# Fitting a helical minibinder to Auracyanin-A

Auracyanin-A, a blue copper protein from Chloroflexus aurantiacus, posed a problem of mixed chemistry. Its site was built largely from loops and helices, with leucines and prolines lying among polar side chains. Covering nonpolar groups on such a surface is generally favorable, but polar groups buried alongside them lose their water and need new partners.

Complexes of target and binder were modeled, so every structure and outcome here was computed rather than measured.

Target sequence: CGGGGSSGGSTGGGSGSGPVTIEIGSKGEELAFDKTELTVSAGQTVTIRFKNNSAVQQHNWILVKGGEAEAANIANAGLSAGPAANYLPADKSNIIAESPLANGNETVEVTFTAPAAGTYLYICTVPGHYPLMQGKLVVN

Starting minibinder, 66 residues: SKYYRELYKKLPKKSKNAANFLLQLEQNPEVFKEFKKDQPKEFEADKELFREKGFDEIAEAMEKLA

In silico complex, binder last:
Amino acid sequence: CGGGGSSGGSTGGGSGSGPVTIEIGSKGEELAFDKTELTVSAGQTVTIRFKNNSAVQQHNWILVKGGEAEAANIANAGLSAGPAANYLPADKSNIIAESPLANGNETVEVTFTAPAAGTYLYICTVPGHYPLMQGKLVVN
Amino acid sequence: SKYYRELYKKLPKKSKNAANFLLQLEQNPEVFKEFKKDQPKEFEADKELFREKGFDEIAEAMEKLA
């Protein structure tokens, strides 16, 4: 800020956003993510490392372009697609990122470029999960 | 359907996500029957969670899946 001296030769620690890996999982056997808000910077390369902490449930981590209506449409359209299609529709227009389907105790990953600044929903689209299993990606 | 329309009227007004789940169930009963068969403990836990949160209408619809 304006009051302090600055060092011209040091590594810049406060201005840039390099690649990040964010760990998030299911909350045991509950229909919930163990984190309900994540924060990243626009344009940042983000890897979500998702751990399914249930031995018997399947889960995914799906980042939605849009709000609650788009999330519901994706989840509804994905129901008939089945597990081989990750419970997702073929139309990916409102899906920014999709992890693979995580079977019991599996860890899966997805890497994406953070979208424009805003707040985005992430959901699980396994049948019946999305109404309770969602969170927010805040992009600064 | 007329049956599910009556259930929708009973949902609390802050329950958009619960209404969306009821719609999924109404429009895709075969998917949820398969889910009940393949993941019976998860299906029953979800039903009881909806009862605990005051969504008896959803739990009733889940219970009627044969």

Each trial applied a few swaps to the baseline, the best binder so far, and was compared with it. The starting design had no reliable placement on the target, so what its residues touched was unknown.

## The binder's central helices and their loops

Trial 1 combined N17A, trimming an amide to a methyl group in helix 2, with E42M, replacing an acid with a flexible nonpolar chain in helix 4. The pair ranked about level with the baseline and was set aside. Ala17 lay against the target's Pro131 and Met42 against its Gln57, contacts that were apparently not enough for a gain.

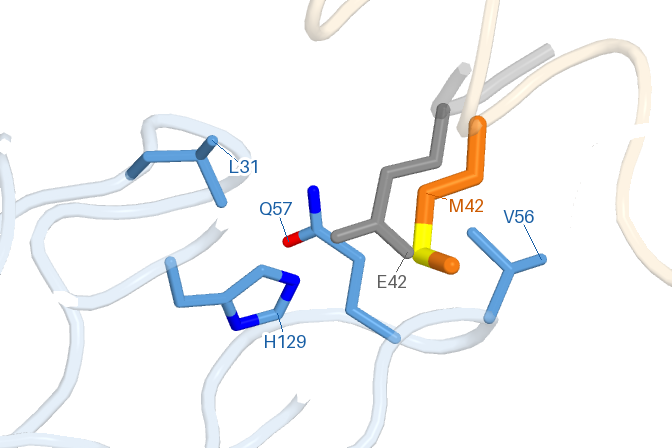
E42M with the old side chain in gray, the new one in orange, and target residues Leu31, Val56, Gln57 and His129 in blue. Throughout, dashed lines are the polar contacts of just the one model drawn; the text goes by what most predictions agree on, which may be fewer bonds.

Trial 2 placed nonpolar side chains in helices 2, 3 and 4 through Q24V+F35M+D46V. The swaps were predicted to be tolerated, without benefit. Trading an amide and an acid for valines, and a ring for methionine, left the binder's position unresolved.

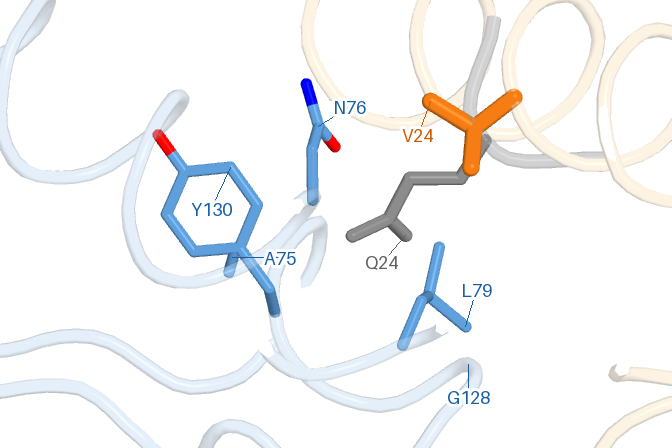
Q24V with target residues Asn76, Leu79 and Tyr130.

In trial 3, Q24W+N28L exchanged two amides for a bulky indole in helix 2 and a leucine in the following loop. This design was predicted to bind more weakly, and no dependable contacts explained why.

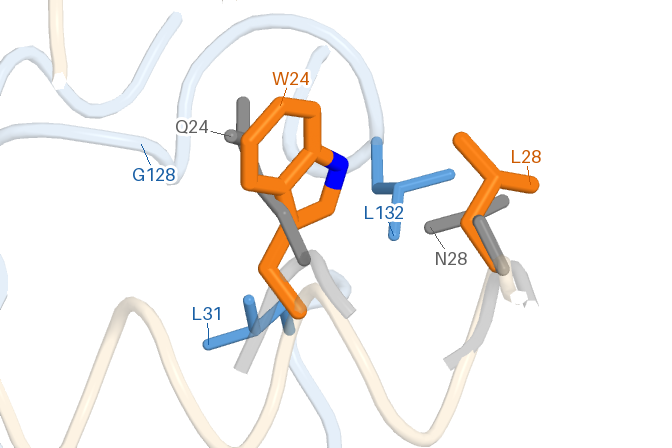
Q24W+N28L with target residues Leu31, Gly128 and Leu132, the old binder overlaid on the new pose.

Trial 4 stayed polar: N28H+E42Q put an imidazole in that loop and neutralized an acid in helix 4. The ranking hardly moved, and the binding geometry remained uncertain.

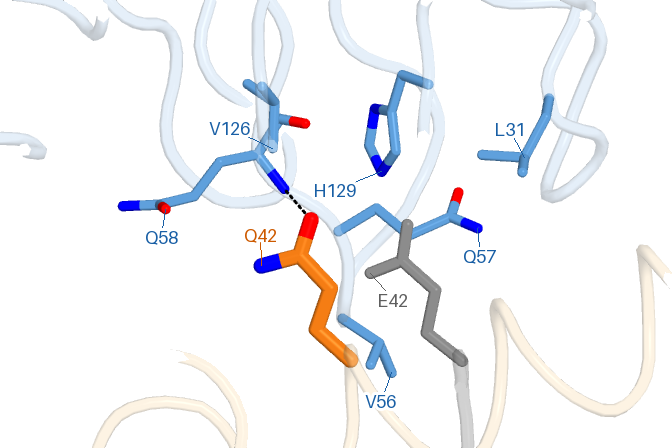
E42Q with target residues Gln57, Gln58 and His129.

Trial 5, K16R+Q24N+Q39D, exchanged one base for another and shortened an amide in helix 2, while adding an acid to the loop after helix 3. It probably ranked lower. Without a settled complex, the new charge could not be tied to that result.

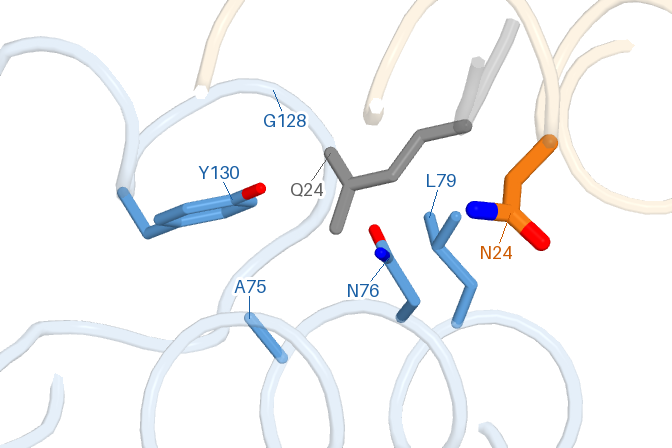
Q24N with target residues Asn76, Leu79 and Tyr130.

With F21W+V31I+Q39H, trial 6 enlarged nonpolar side chains in helices 2 and 3 and put histidine at loop position 39. Predicted binding was about the same, and the added bulk found no definite place on the target.

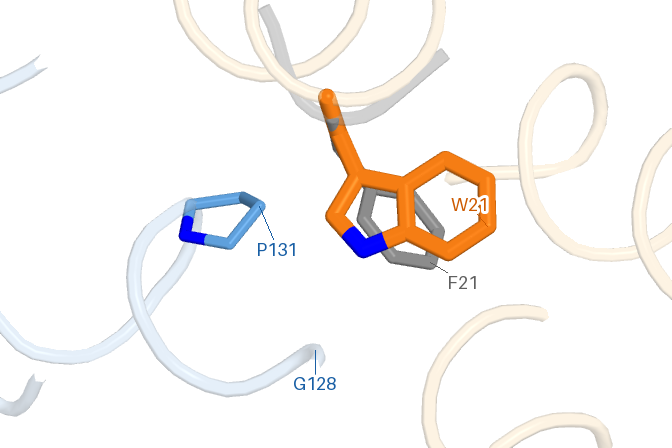
F21W with target residues Gly128 and Pro131.

Trial 7 changed only helix 4, where E42M+K53R removed an acid and turned an amine into a guanidinium group. It came out roughly even in the prediction, and neither new residue could be assigned a partner.

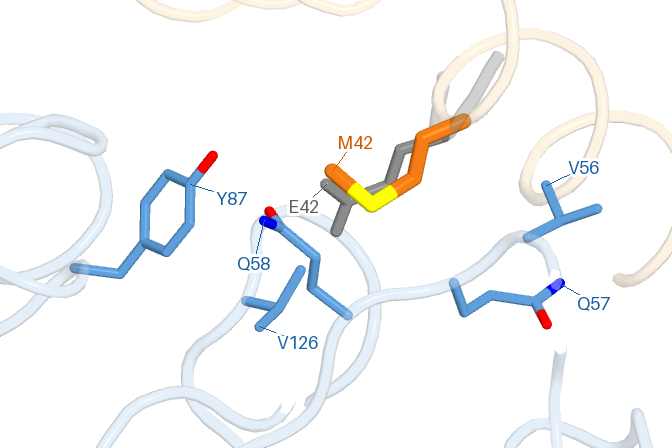
E42M with target residues Gln57, Gln58 and Val126, the old binder superimposed on the new pose.

Trial 8, N28Y+E42Q+K64E, joined an aromatic loop residue and a neutral amide in helix 4 to a charge reversal in helix 5. The set was predicted to be tolerated, though it neither raised the ranking nor defined an interface.

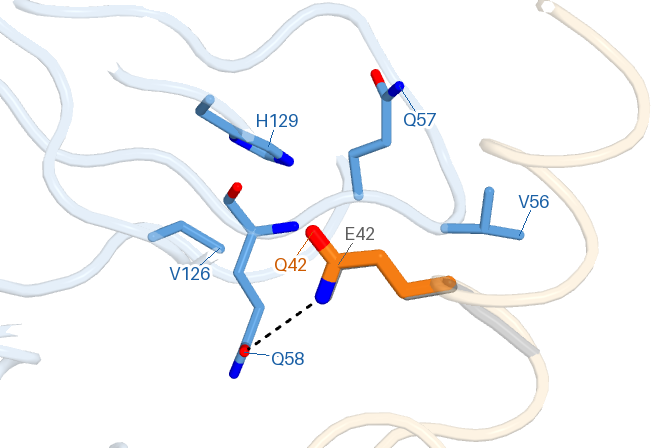
E42Q with target residues Gln57, Gln58 and His129, the old binder overlaid on the new pose.

In trial 9, Q24H+Q39L+D46F brought histidine to helix 2, leucine to a loop and a phenyl ring in place of an acid in helix 4. The result was expected to be a weaker binder, and its orientation was unclear. Losing Asp46 seemed an incomplete explanation, since trial 2 had also removed it without a net penalty.

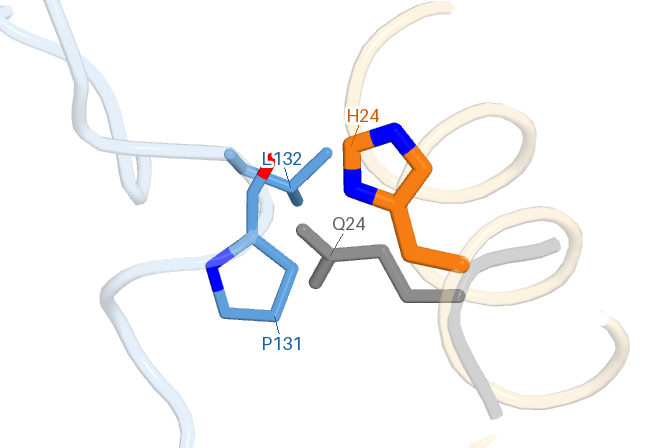
Q24H with target residues Pro131 and Leu132, the old binder aligned to the new pose.

Trial 10 put tyrosines in helices 2 and 3 and reversed a charge in helix 4, through N17Y+F35Y+E42K. It came out behind in the prediction. Bulk or charge might have been responsible, but the model was too uncertain to tell.

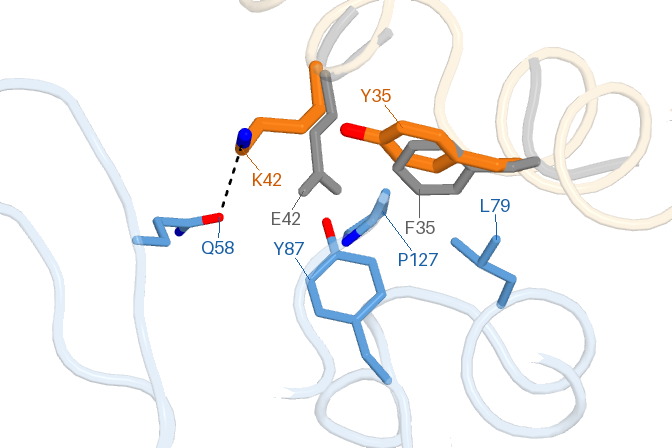
F35Y+E42K with target residues Gln58, Tyr87 and Pro127, the old binder superimposed on the new pose.

Trial 11 used smaller side chains at positions 17 and 35 and reversed a neighboring charge in helix 4: N17A+F35I+K41E. The combination was predicted to be damaging, with some doubt, and yielded no trustworthy contacts.

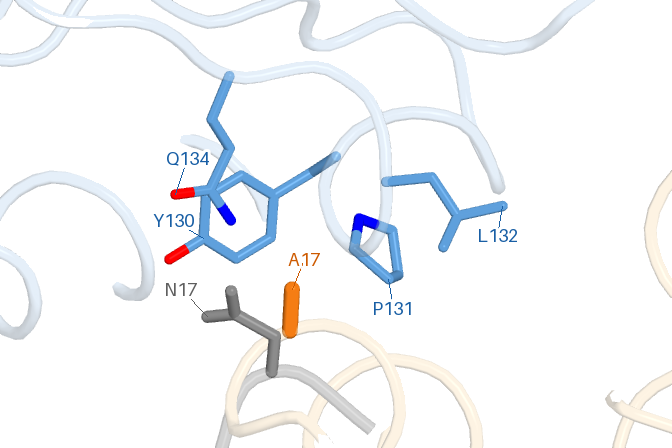
N17A with target residues Tyr130, Pro131 and Leu132.

Trial 12, E26V+N28H+K53R, replaced an acid in helix 2 with valine and revisited the loop histidine and helix 4 arginine. It ranked alongside the baseline, with the binder again lacking a clear placement.

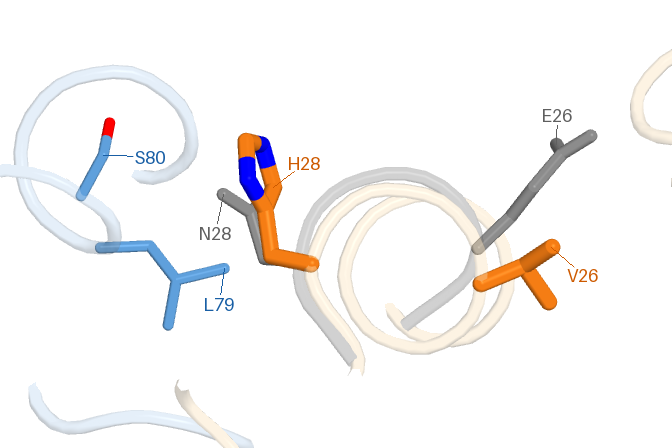
E26V+N28H with target residues Leu79 and Ser80.

## Position 17 in helix 2, with the helices beyond it

Trial 13 paired the helix 2 alanine with a branched loop residue and a shorter acid in helix 5, as N17A+N28I+E60D. It probably came out behind in the prediction, for reasons the model did not reveal.

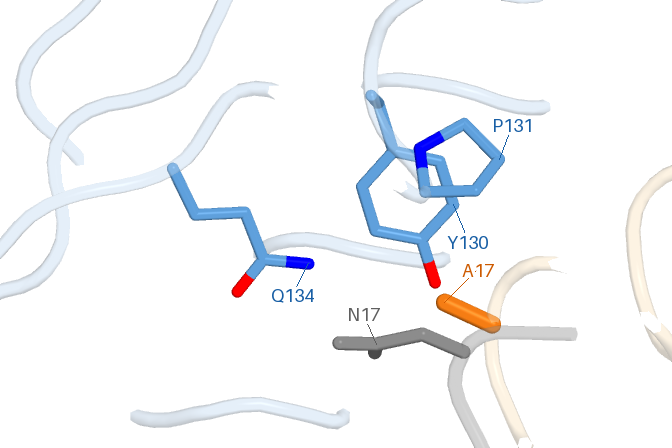
N17A with target residues Tyr130, Pro131 and Gln134.

In trial 14, N17S+K41E put a small hydroxyl side chain at position 17 and repeated a charge reversal in helix 4. Expected binding was essentially unchanged, and no firm contacts emerged. The starting design was still the baseline.

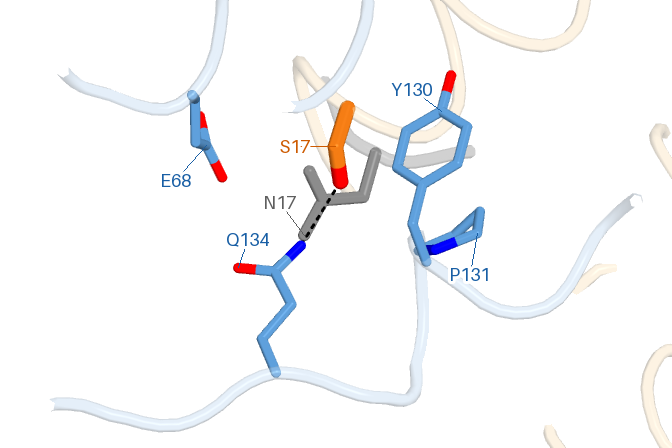
N17S with target residues Glu68, Tyr130 and Pro131.

Trial 15, N17A+F50Y, combined the alanine with one added hydroxyl on an aromatic ring in helix 4. This design was predicted to bind far more tightly and became the baseline. Ala17 nestled against the target's Tyr130 and Pro131. Tyr50 lay against the target's Leu31, Pro131 and Leu132 and formed a hydrogen bond to the backbone of its Gly128.

A methyl group plausibly let helix 2 approach closely, while tyrosine could both cover nonpolar surface and satisfy a backbone polar group. N17A had brought no gain in three other combinations, but F50Y was never tried alone, so the benefit may have required both.

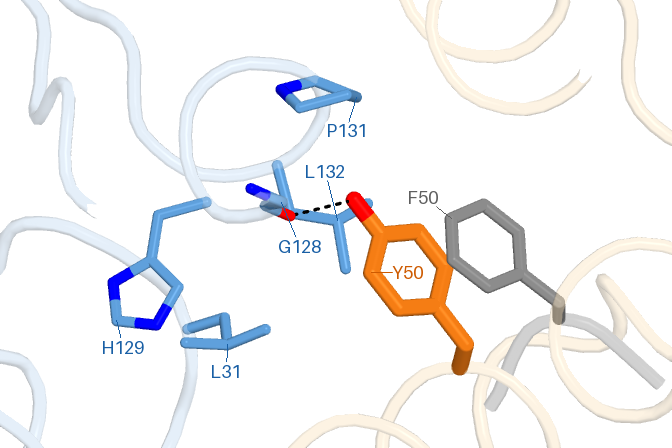
F50Y with target residues Leu31, Gly128, Pro131 and Leu132.

## The target's glutamine loop

Trial 16 introduced Q39Y+E42M+E52K. The binder's loop residue Gln39 had only grazed the target's Gln58. In helix 4, Glu42 had rested against the target's Gln57 and Gln58, with hydrogen bonds to its Gln58 backbone and its His129, while Glu52 had no consistent partner.

The design came out ahead in the prediction, and all three swaps entered the baseline. Tyr39 now leaned on the target's Gln58, and Met42 lay along its Gln57, Gln58 and Val126. Lys52 made no lasting contact. Both hydrogen bonds disappeared, as did the contact between binder Phe32 and target Pro127.

Broader packing, with no carboxylate to strip of water, may have outweighed those losses. E42M had given no gain in trials 1 and 7, so any benefit from it probably depended on its companions or on an already seated binder.

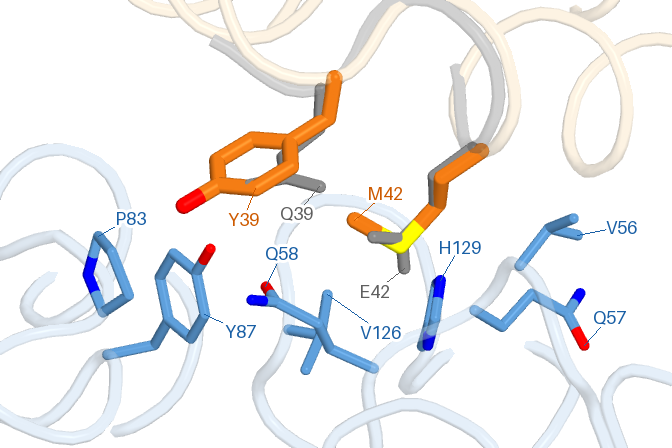
Q39Y+E42M with target residues Gln57, Gln58, Pro83, Val126 and His129.

## Around the target's Pro127, Pro131 and Leu132

Trial 17 applied P12K+S15N+K53R. Pro12 in helix 1 and Ser15 in the next loop had made no regular contact with the target, while Lys53 in helix 4 had brushed the target's Glu30 and Leu132.

The variant was expected to be a stronger binder and became the baseline. Arg53 settled against the target's Leu132, Asn15 lightly touched its Pro131, and Lys12 found no steady partner. Arginine's long chain and flat tip may have covered the leucine better than lysine did. However, K53R had brought no gain in trials 7 and 12, and removing a helix proline could also have mattered, so no single swap earned the credit.

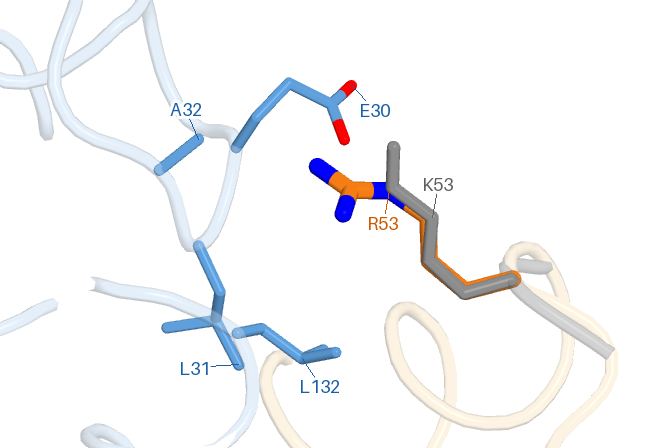
K53R with target residues Glu30, Leu31 and Leu132.

Trial 18 tested K14R+A18V+K41L. Ala18 in helix 2 had just reached the target's Pro131, whereas Lys14 in helix 1 and Lys41 in helix 4 had no persistent contacts. The design ranked about the same and was not kept. Val18 pressed against the target's Pro131 and Leu41 against its Val56, but binder Phe55 lost its contact with target Leu132. The gains and the loss may have canceled.

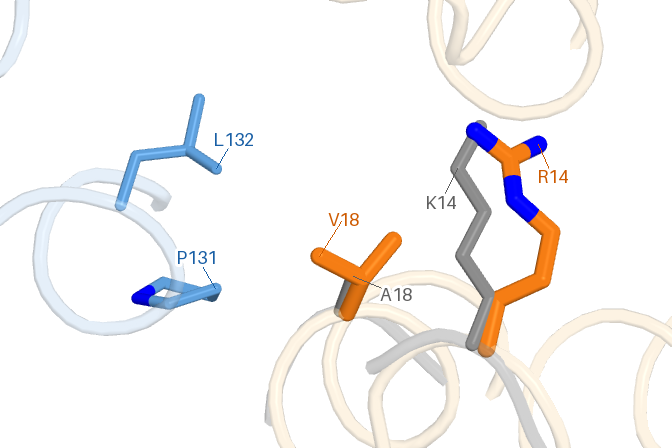
K14R+A18V with target residues Pro131 and Leu132.

Trial 19 tried the same valine in A18V+F35I+E48K. Phe35 in helix 3 had lain against the target's Tyr87 and Pro127, while Glu48 in helix 4 had no stable partner. The swaps were predicted to be tolerated without advantage, so the baseline stood.

Val18 only skimmed the target's Pro131 and Leu132, Ile35 kept target Pro127 but lost Tyr87, and Lys48 remained unengaged. Binder Lys41 gained a contact with target Val56, while binder Phe21, Asp46 and Phe55 stopped packing against target Pro131, Leu31 and Leu132, respectively. The contacts did not explain why these losses cost so little.

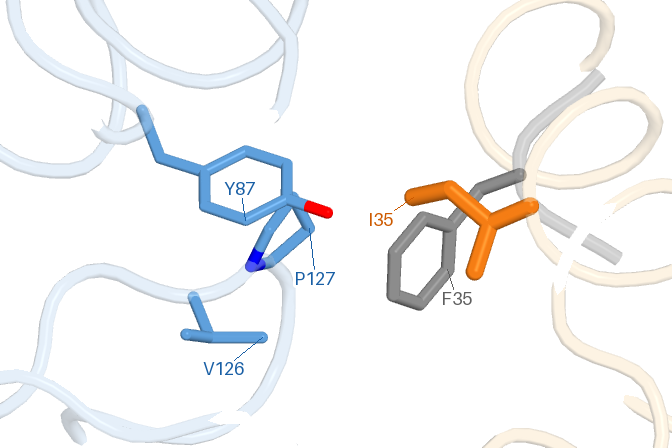
F35I with target residues Tyr87, Val126 and Pro127.

## The whole interface

The best design came from trial 17 and carried P12K+S15N+N17A+Q39Y+E42M+F50Y+E52K+K53R. It was predicted to bind far more tightly than the start, with a confidently modeled interface.

Final sequence: SKYYRELYKKLKKKNKAAANFLLQLEQNPEVFKEFKKDYPKMFEADKELYRKRGFDEIAEAMEKLA

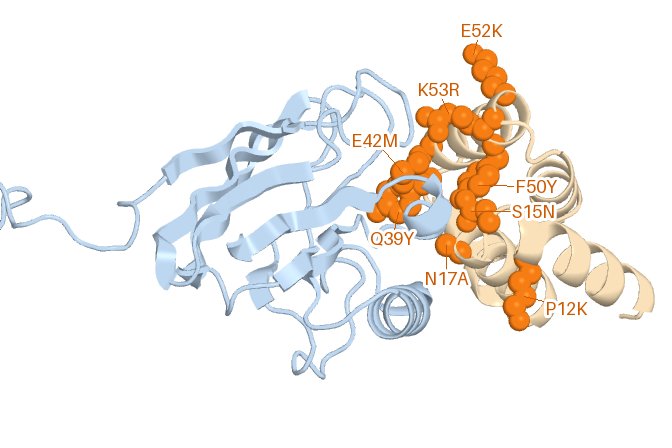
The final complex, with the target in pale blue, the binder in pale orange and side chains that differ from the start as orange spheres.

The predictions favored close nonpolar cover around the target's Pro131 and Leu132. The largest gain paired a small residue at binder position 17 with a tyrosine at 50, which both packed and hydrogen-bonded to the target's backbone. Binder Phe21, Phe55 and the long Arg53 completed this patch, and Leu49 extended it to the target's Glu30 and Leu31.

At the target's Gln57 and Gln58, the favored combination was an aromatic ring at binder position 39 and a flexible, uncharged chain at 42. Nonpolar helix 3 residues filled out the interface, with Val31 and Phe32 on the target's Leu79, and Phe35 on its Tyr87 and Pro127. Polar residues also had a place: binder Asn20 hydrogen-bonded to target Asn76, binder Gln24 lay against target Asn76 and Leu79, and binder Asp46 hydrogen-bonded to target Gln57 and His129.

On the starting design, the predictions disfavored sets that put a ring at position 24, or tyrosines at 17 and 35 with lysine at 42, although none of those swaps was isolated. Extra nonpolar bulk at 18 and 41 brought no predicted gain. The favored binder matched side chain size to the local surface and offered polar partners beside its nonpolar contacts.